The target was the chemoreceptor glutamine deamidase CheD from an unclassified Pseudomonas, and the sequence used may represent one domain of the protein.

Target sequence: MKKPIGAIEVVLAPGQVSFATRPTRLRTLLGSCVAITFWHPQRLIGGMCHFMLPGRPRKQQPLDGRYADEALELLLRHAQANGTQAQDYQVKLFGGGEMFPELRRRLPTQDVASRNIRAALALTERHHLHLTAQDMGSTGHRTILFDLWNGNVWVRHQPMGILQEHA

Starting design, a 65-residue minibinder: EDIITVKQYLVPDGEFVTDSDNRNRETEEIEEDEEENEELFPKFHRMEIDFLKEVFGLEDEDFEQ

Folding the sequences together gives this model.
Amino acid sequence: MKKPIGAIEVVLAPGQVSFATRPTRLRTLLGSCVAITFWHPQRLIGGMCHFMLPGRPRKQQPLDGRYADEALELLLRHAQANGTQAQDYQVKLFGGGEMFPELRRRLPTQDVASRNIRAALALTERHHLHLTAQDMGSTGHRTILFDLWNGNVWVRHQPMGILQEHA
Amino acid sequence: EDIITVKQYLVPDGEFVTDSDNRNRETEEIEEDEEENEELFPKFHRMEIDFLKEVFGLEDEDFEQ
């Protein structure tokens, strides 16, 4: 289905969570961050988050969408507020591209991209989400466009080229 | 096969593709404001760096390539 007349476009910055109940295109750019998309195929509503790290040692109020577990909780609260269940949604994952190879080389335990990928996959399993697609990993950033009128997520991926060997 | 994809897709660099079916990929010309996207990348990239600096106690030099 083509873009409806009167559809709005919303750009999500890192850490933001958005949920829409009207024809909307949600746009973001992802480096090592990951987006989770929720789409309800009957009601044509849904949302997206843009988290930057898996979690923090102690959650605080208000919930902070910069952390994967808290960002997902915010999406789940939106789904509940709209009278739906998490299992009603098609869920997709995007991002987790390596952006900081020098940081990873110096501090291997700070492999942010890989940690975010694992967190997203673990959360989808823990919450029994219907994961229908994913486009994560490798290098470089992704631009994504999530169209709520049909559930499509369009991805443009710009790799950084060949990574240096870390022998 | 000069196209690099992250997963099981083969796509040209800079081309938008749908992900709705890993076996049935489509390409579509997406009308996009390229100037707005060029402004967003530096901003979002800086935000990611600043957040990581705050959380891990790092400096800009730690992110240089």
């Amino acid at each position: 289905m083509k873009k409806p007349i009167g559809a709005i476009e919303v750009v999500l910055a890192p850490g933001q969570v958005s949920f829409a109940t009207r024809p909307t295109r949600l746009r973001t750019l992802l480096g090592s961050c990951v987006a989770i998309t929720f789409w309800h195929p009957q009601r044509l509503i849904g949302g997206m988050c843009h988290f930057m790290l898996p979690g923090r040692p102690r959650k605080q109020q208000p919930l902070d969408g910069r952390y994967a577990d808290e960002a997902l909780e915010l999406l789940l609260r939106h789904a509940q507020a709209n009278g739906t269940q998490a299992q009603d949604y098609q869920v997709k994952l995007f991002g987790g591209g390596e952006m900081f190879p020098e940081l990873r080389r110096r501090l291997p335990t700070q492999d942010v991209a890989s940690r975010n990928i694992r967190a997203a996959l673990a959360l989808t399993e823990r919450h029994h989400l219907h994961l229908t697609a994913q486009d994560m990993g490798s290098t470089g950033h992704r631009t994504i466009l999530f169209d709520l009128w049909n559930g499509n997520v369009w991805v443009r991926h710009q790799p950084m080229g060949i990574l240096q060997e870390h022998a | 096969e000069d196209i690099i994809t992250v997963k099981q897709y083969l796509v040209p660099d800079g081309e938008f593709v749908t992900d709705s079916d890993n076996r049935n990929r489509e390409t579509e010309e997406i009308e996009e404001d390229e100037e707005e996207n060029e402004e967003l990348f530096p901003k979002f990239h800086r935000m990611e760096i600043d957040f990581l600096k705050e959380v891990f106690g790092l400096e800009d030099e730690d992110f240089e390539q």

The site had two parts. A largely hydrophobic stretch of the target, including Pro14, Leu29, Leu53 and Phe100, received the binder's helix, while a sheet surface bearing Lys92, Leu145, Trp154 and Arg156 met its loops. All structures and binding effects described here were calculated, with none determined by experiment.

In trial 1, following F16W/T18K, the target was predicted to be bound about as well as by the starting design, which remained the current lead. Like the phenylalanine before it, binder Trp16 lay against target Thr143, Leu145 and Trp154 through Arg156, and Lys18 kept threonine's contact with target Trp154. Binder Glu34 lost its salt bridge to target Arg156 without evident net cost.

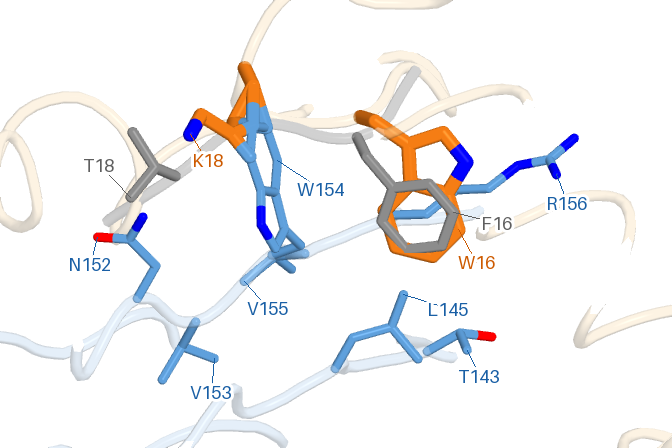
F16W/T18K near target Leu145, Trp154 and Arg156, with old side chains gray, new ones orange and target residues blue. Throughout, dashed lines are the polar contacts of just the one model drawn; the description keeps to bonds found in a majority of the models.

In trial 2, E32D/F51R/E54L sharply reduced predicted binding, and the variant could not be placed reliably. Binder Glu32 had paired with target Arg156, Glu54 had grazed Arg66, and Phe51 had nestled among Met52, Leu53, Arg66 and Tyr67. A positive charge in that largely nonpolar, arginine-flanked site was a plausible cause, although it was not isolated.

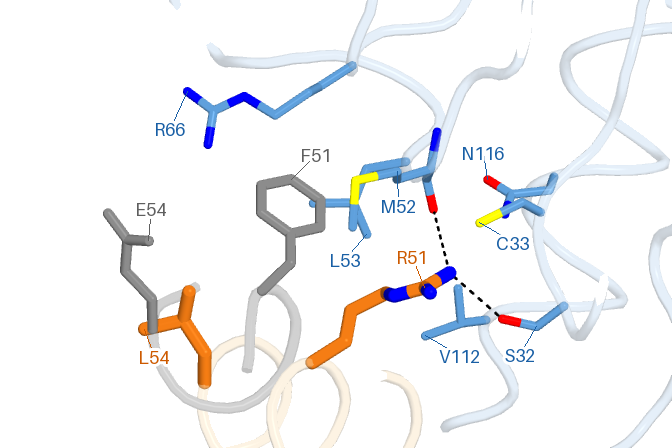
F51R/E54L near target Met52, Leu53 and Arg66.

In trial 3, the F16W/L52I variant was predicted to bind about as well as the current lead. Binder Trp16 again matched phenylalanine's contacts. In the helix, Ile52 retained target Phe100 and Val112 but lost Leu53, suggesting some tolerance for a differently branched hydrophobic residue.

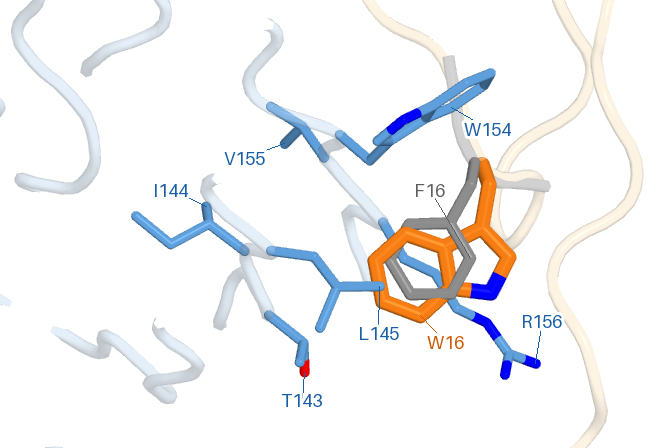
F16W near target Thr143, Leu145 and Trp154.

In trial 4, I4R/V6I/M47W was expected to weaken the complex greatly, and no dependable binding arrangement emerged. Binder strand residues Ile4 and Val6 had made no stable target contact, whereas helix residue Met47 had rested on target Pro14. Tryptophan may have crowded that spot, but disturbance of the strand could not be excluded.

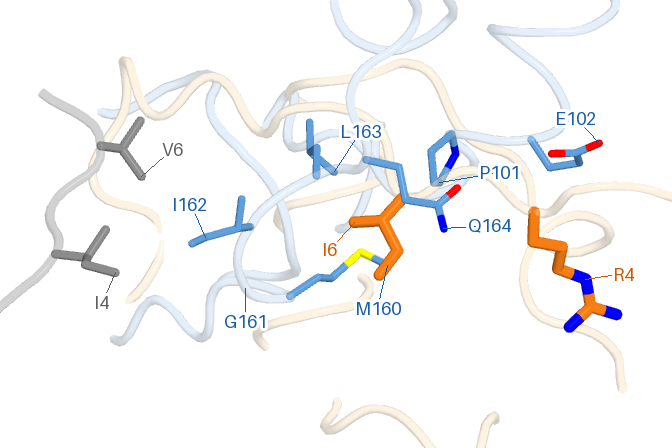
I4R/V6I near target Met160, Ile162 and Leu163, with the variant laid onto the earlier pose.

In trial 5, by the model's reckoning, I30V/E31D/E54Q gave about as good a binder as the current lead. Despite a shift in pose, the smaller binder Val30 still met target Trp154, and Asp31, like glutamate, only brushed target Arg25. Gln54 gave up a marginal contact with target Arg66, which apparently mattered little.

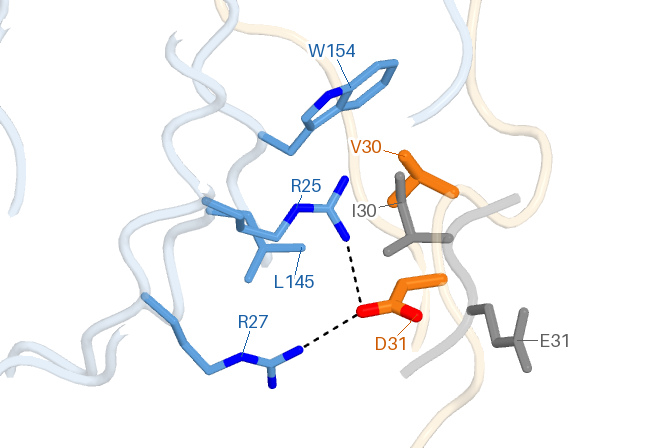
I30V/E31D near target Arg25 and Trp154.

In trial 6, following E28T/F44Y, predicted binding was essentially unchanged. Binder Thr28 lost glutamate's contact with target Trp154, and Glu34 its salt bridge to Arg156. Binder Tyr44 stayed in phenylalanine's pocket, hydrogen bonding to the backbone of target Leu12 and Ala13 but leaving Val11. These gains and losses may have offset one another.

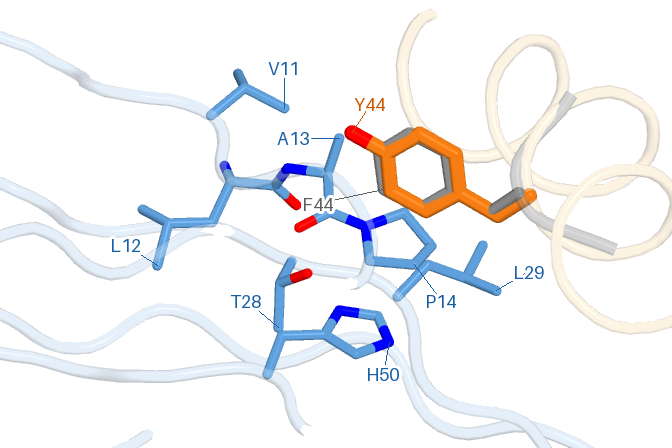
F44Y near target Leu12, Ala13, Pro14 and Leu29.

In trial 7, F16W/E32W boosted predicted binding, and the variant became the current lead. Binder residue 32 exchanged its salt bridge to target Arg156 for broad contact with Thr143, Leu145 and Trp154 through Arg156, the patch that residue 16 now vacated. The pose shifted: binder Val17 lost its backbone pairing with target Val155, while Thr5 paired with target His157 and Ile4 reached Arg156 and Gln158. A large indole plausibly suited this patch, but E32W was never tested alone.

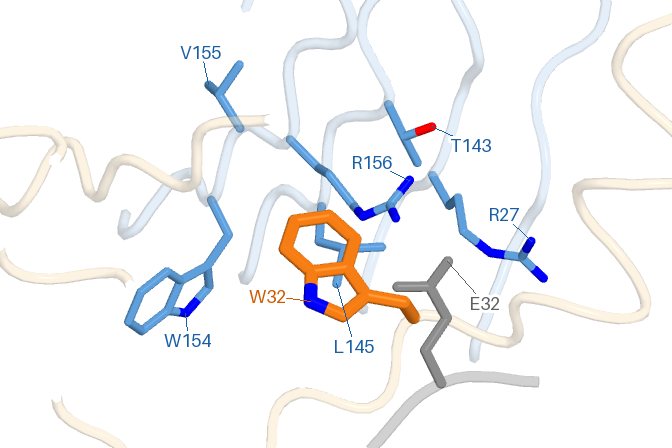
E32W near target Thr143, Leu145, Trp154 and Arg156.

In trial 8, the T5N/E54W variant was predicted to bind less avidly than the current lead. Backbone hydrogen bonds from binder residues 5 and 7 to target His157 and Val155 disappeared as the pose moved, though another formed with target Val153. Binder Trp54 merely skimmed target Tyr67 instead of Arg66. Asparagine favors strands less than threonine does, which may have loosened the pairing.

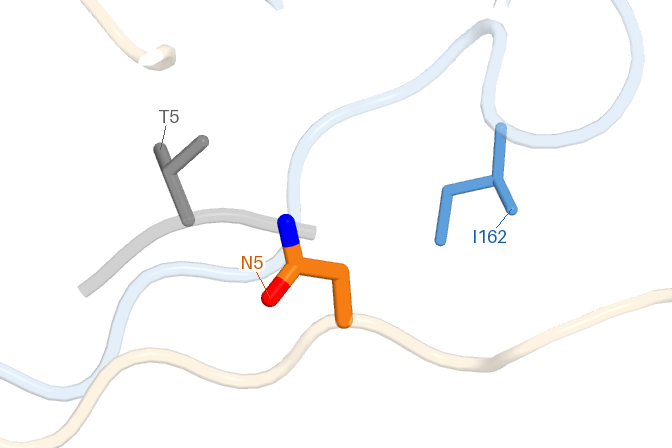
T5N near target Ile162, with the old binder laid onto the new pose.

In trial 9, L40V/F41P/Q65S was expected to weaken the complex severely. In a shifted pose, binder Val40 scarcely reached target Val11, against which leucine had rested, and Pro41 kept Leu29 but lost Met99 and His141. Binder residue 65 remained peripheral, beside target Glu102. Reduced hydrophobic coverage and a helix-disrupting proline offered a likely explanation.

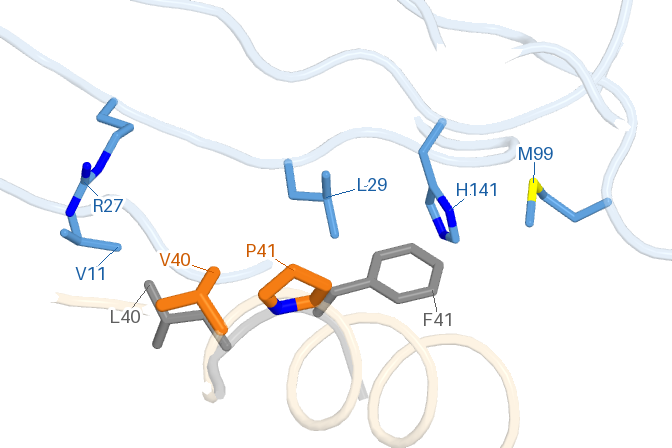
L40V/F41P near target Val11, Leu29, Met99 and His141.

In trial 10, the model rated Y9Q/E54K/D62G a far weaker binder than the current lead. Binder Tyr9 had lain against target Lys92, Phe94, Ala133 and Val155, hydrogen bonding to Asp135 and the Val153 backbone. Gln9 held none of these contacts, and the pose changed. Binder Gly62 also forfeited the salt bridge to target Arg106, and Lys54 lost touch with Arg66, so the cost may have been shared.

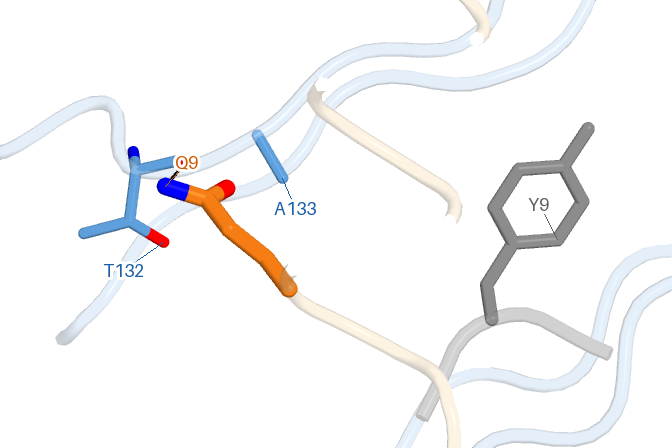
Y9Q near target Thr132 and Ala133, with the old binder laid onto the new pose.

In trial 11, following E1D/Y9W, the target was predicted to be bound about as well as by the current lead. Binder residue 1 stayed off the interface. Trp9 lost tyrosine's hydrogen bond to target Asp135 but still covered Lys92, Phe94 and Ala133 and paired with Val153, suggesting that aromatic bulk mattered more than the hydroxyl in this pose.

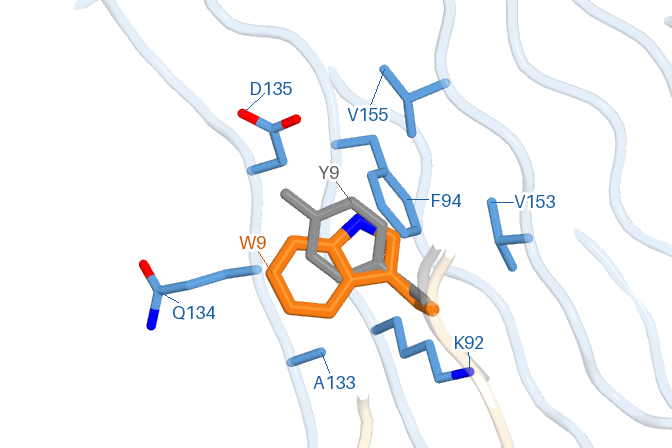
Y9W near target Lys92, Phe94, Ala133 and Asp135.

In trial 12, E1M/T18K/S20G improved predicted binding, and this variant became the current lead. None of the replaced residues had been in steady contact. Binder Lys18 now hydrogen bonded to target Asn152 and lay along Trp154, Gly20 approached Asp135 and Val155, and Met1 remained free. The pose shifted, returning binder Trp16 to the Leu145 patch and releasing Ile4 and Thr5. Because T18K had brought no gain in trial 1, any benefit probably depended on context, perhaps including glycine's flexibility.

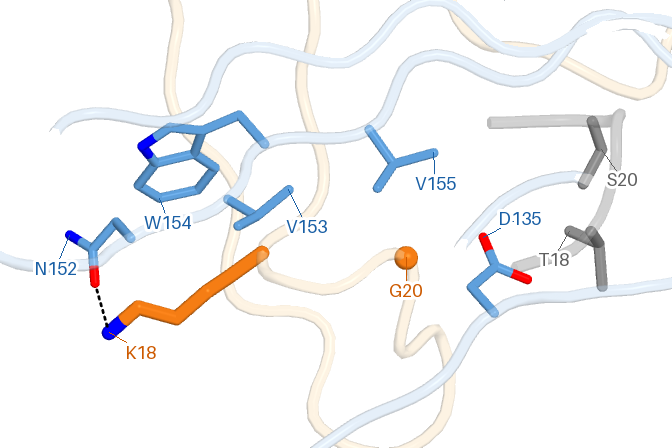
T18K/S20G near target Asp135, Asn152 and Trp154, with the old binder laid onto the new pose.

In trial 13, the Y9K/R46L variant was expected to bind less avidly than the current lead. Neither binder position, one in a loop and one in the helix, now touched the target steadily before or after mutation. Binder Asp33 and Asn37 lost hydrogen bonds to target Arg27 as Trp32 moved against it, but the contacts did not reveal why.

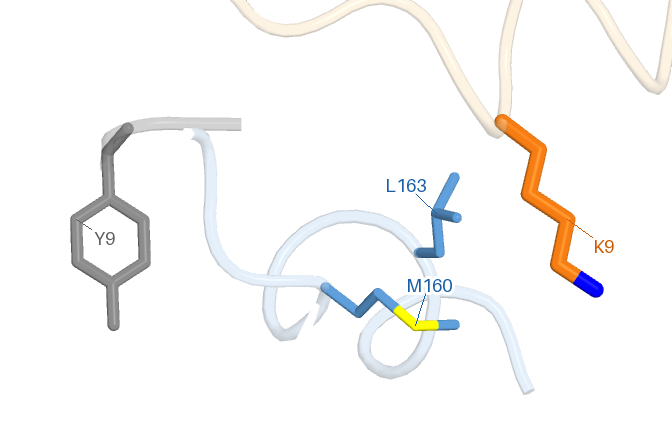
Y9K near target Met160 and Leu163, with the old binder laid onto the new pose.

In trial 14, V11L/F44Y was expected to weaken the complex. Binder Leu11 lost valine's contact with target Gln158, and Tyr44 again traded target Val11 for hydrogen bonding to the Leu12 backbone. The pose shifted, with binder Trp32 replacing Trp16 on target Thr143 and Leu145. The tolerance of F44Y in trial 6 pointed toward V11L, although that comparison involved a different lead.

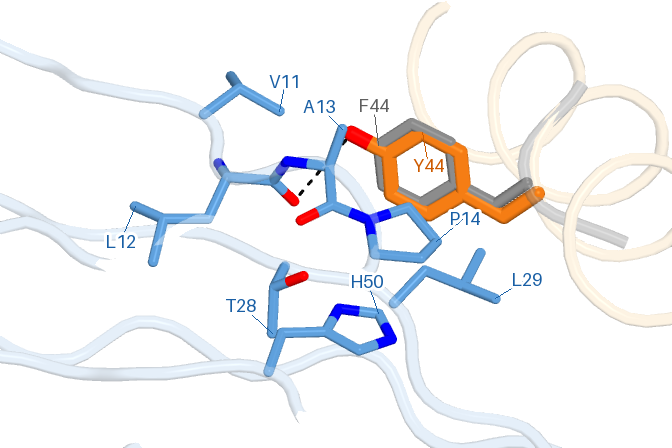
F44Y near target Val11, Leu12, Pro14 and Leu29.

In trial 15, by the model's reckoning, D2N/L58G gave a weaker binder than the current lead. Binder residue 2 had no stable contact in either form, whereas Gly58 lost leucine's contact with target Leu103. Removing this hydrophobic side chain beyond the helix probably outweighed a new salt bridge between binder Glu54 and target Arg66.

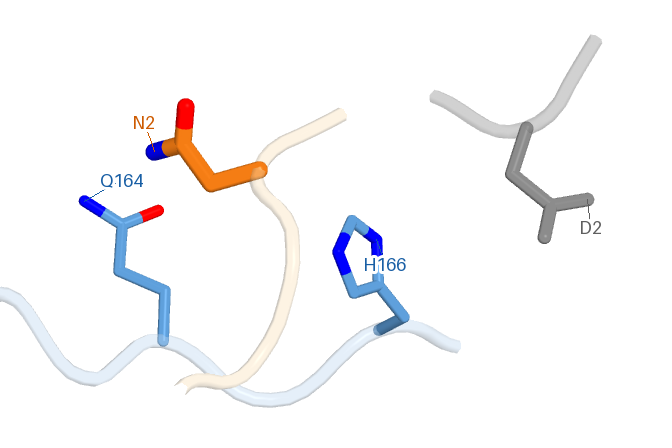
D2N near target Gln164 and His166, with the old binder laid onto the new pose.

In trial 16, following V11Q/D19N, the target was predicted to be bound less well than by the current lead. Binder Gln11 left target Gln158, and Asn19 lost both aspartate's salt bridge to target Lys92 and its backbone pairing with Val153. Binder Trp16 also left its patch as the pose moved. Neutralizing the charge may have freed the loop, though both replacements of binder Val11 had now accompanied declines.

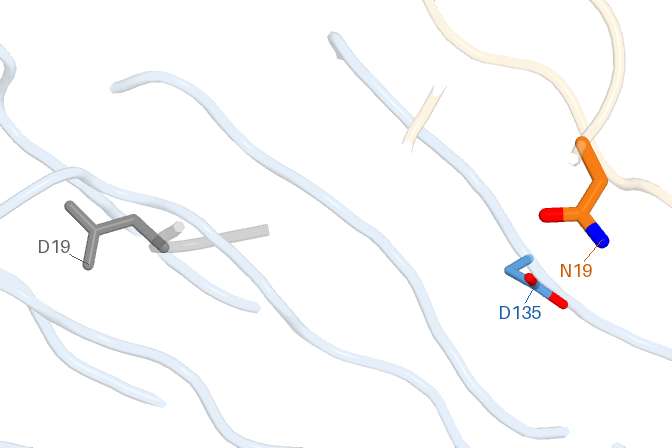
D19N near target Asp135, with the old binder laid onto the new pose.

In trial 17, E28K/F44M reduced predicted binding. Binder Lys28 preserved glutamate's contact with target Trp154, but Met44 reached only Pro14 and Leu29, losing Val11 through Ala13. Hydrogen bonds to target Arg27 also disappeared. Flexible methionine probably filled this pocket less well than an aromatic ring, though the charge reversal could have contributed.

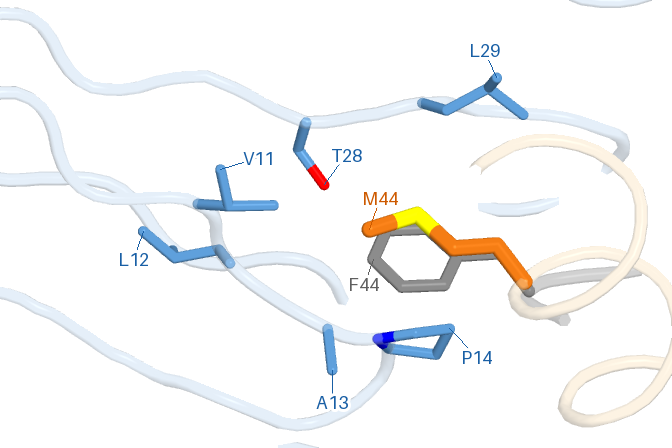
F44M near target Val11, Pro14 and Leu29.

In trial 18, the G14V/E48I variant was predicted to bind about as well as the current lead, and was not retained. Binder Val14 turned a glancing contact with target Arg156 into packing and a backbone hydrogen bond. Ile48 lost glutamate's hydrogen bonds to target Ser32 and its contact with Met52, but kept Cys33 and Phe100 and gained Pro14. The new contacts may have compensated for the lost ones.

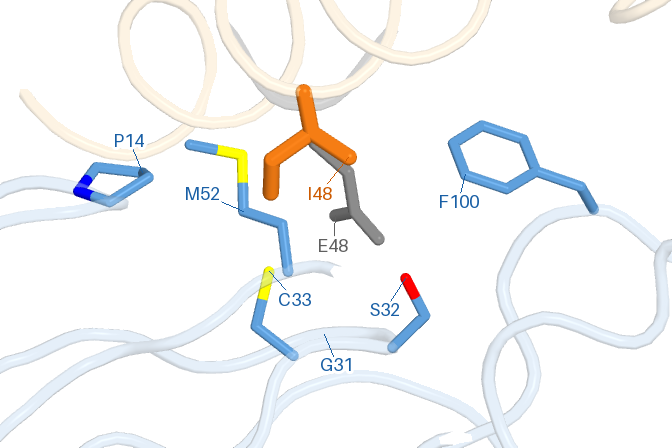
E48I near target Pro14, Ser32, Cys33 and Phe100.

The best design overall was that of trial 12, carrying E1M/F16W/T18K/S20G/E32W. It was predicted to bind far better than the starting design, with a confidently modelled interface.

Final design: MDIITVKQYLVPDGEWVKDGDNRNRETEEIEWDEEENEELFPKFHRMEIDFLKEVFGLEDEDFEQ

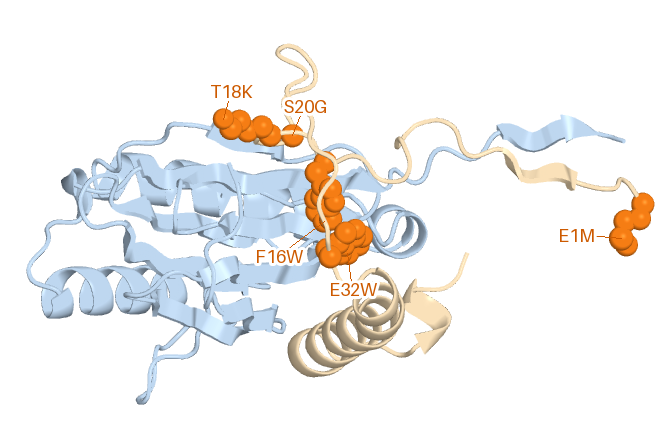
The final complex, with the target pale blue, the binder pale orange and side chains differing from the start as orange spheres.

Overall, the predictions favored a hydrophobic binder helix, with Phe41 against target Leu29 and Met99, an aromatic residue 44 beside Pro14, Phe51 against Met52 and Tyr67, and an aliphatic residue 52 near Phe100. Beyond the helix, they favored binder Leu58 on target Leu103. On the target's sheet, they favored tryptophans at binder positions 16 and 32 around Leu145, Trp154 and Arg156, together with Lys18 beside Asn152, a neighboring Gly20, and Val11 against Gln158. Acidic binder residues 19 and 62 complemented target Lys92 and Arg106.

Although all were tested in combination, the changes to avoid appeared to be proline at binder position 41, methionine at 44, tryptophan at 47, arginine at 51, glycine at 58, replacement of Val11, and loss of charge at 19 or 62.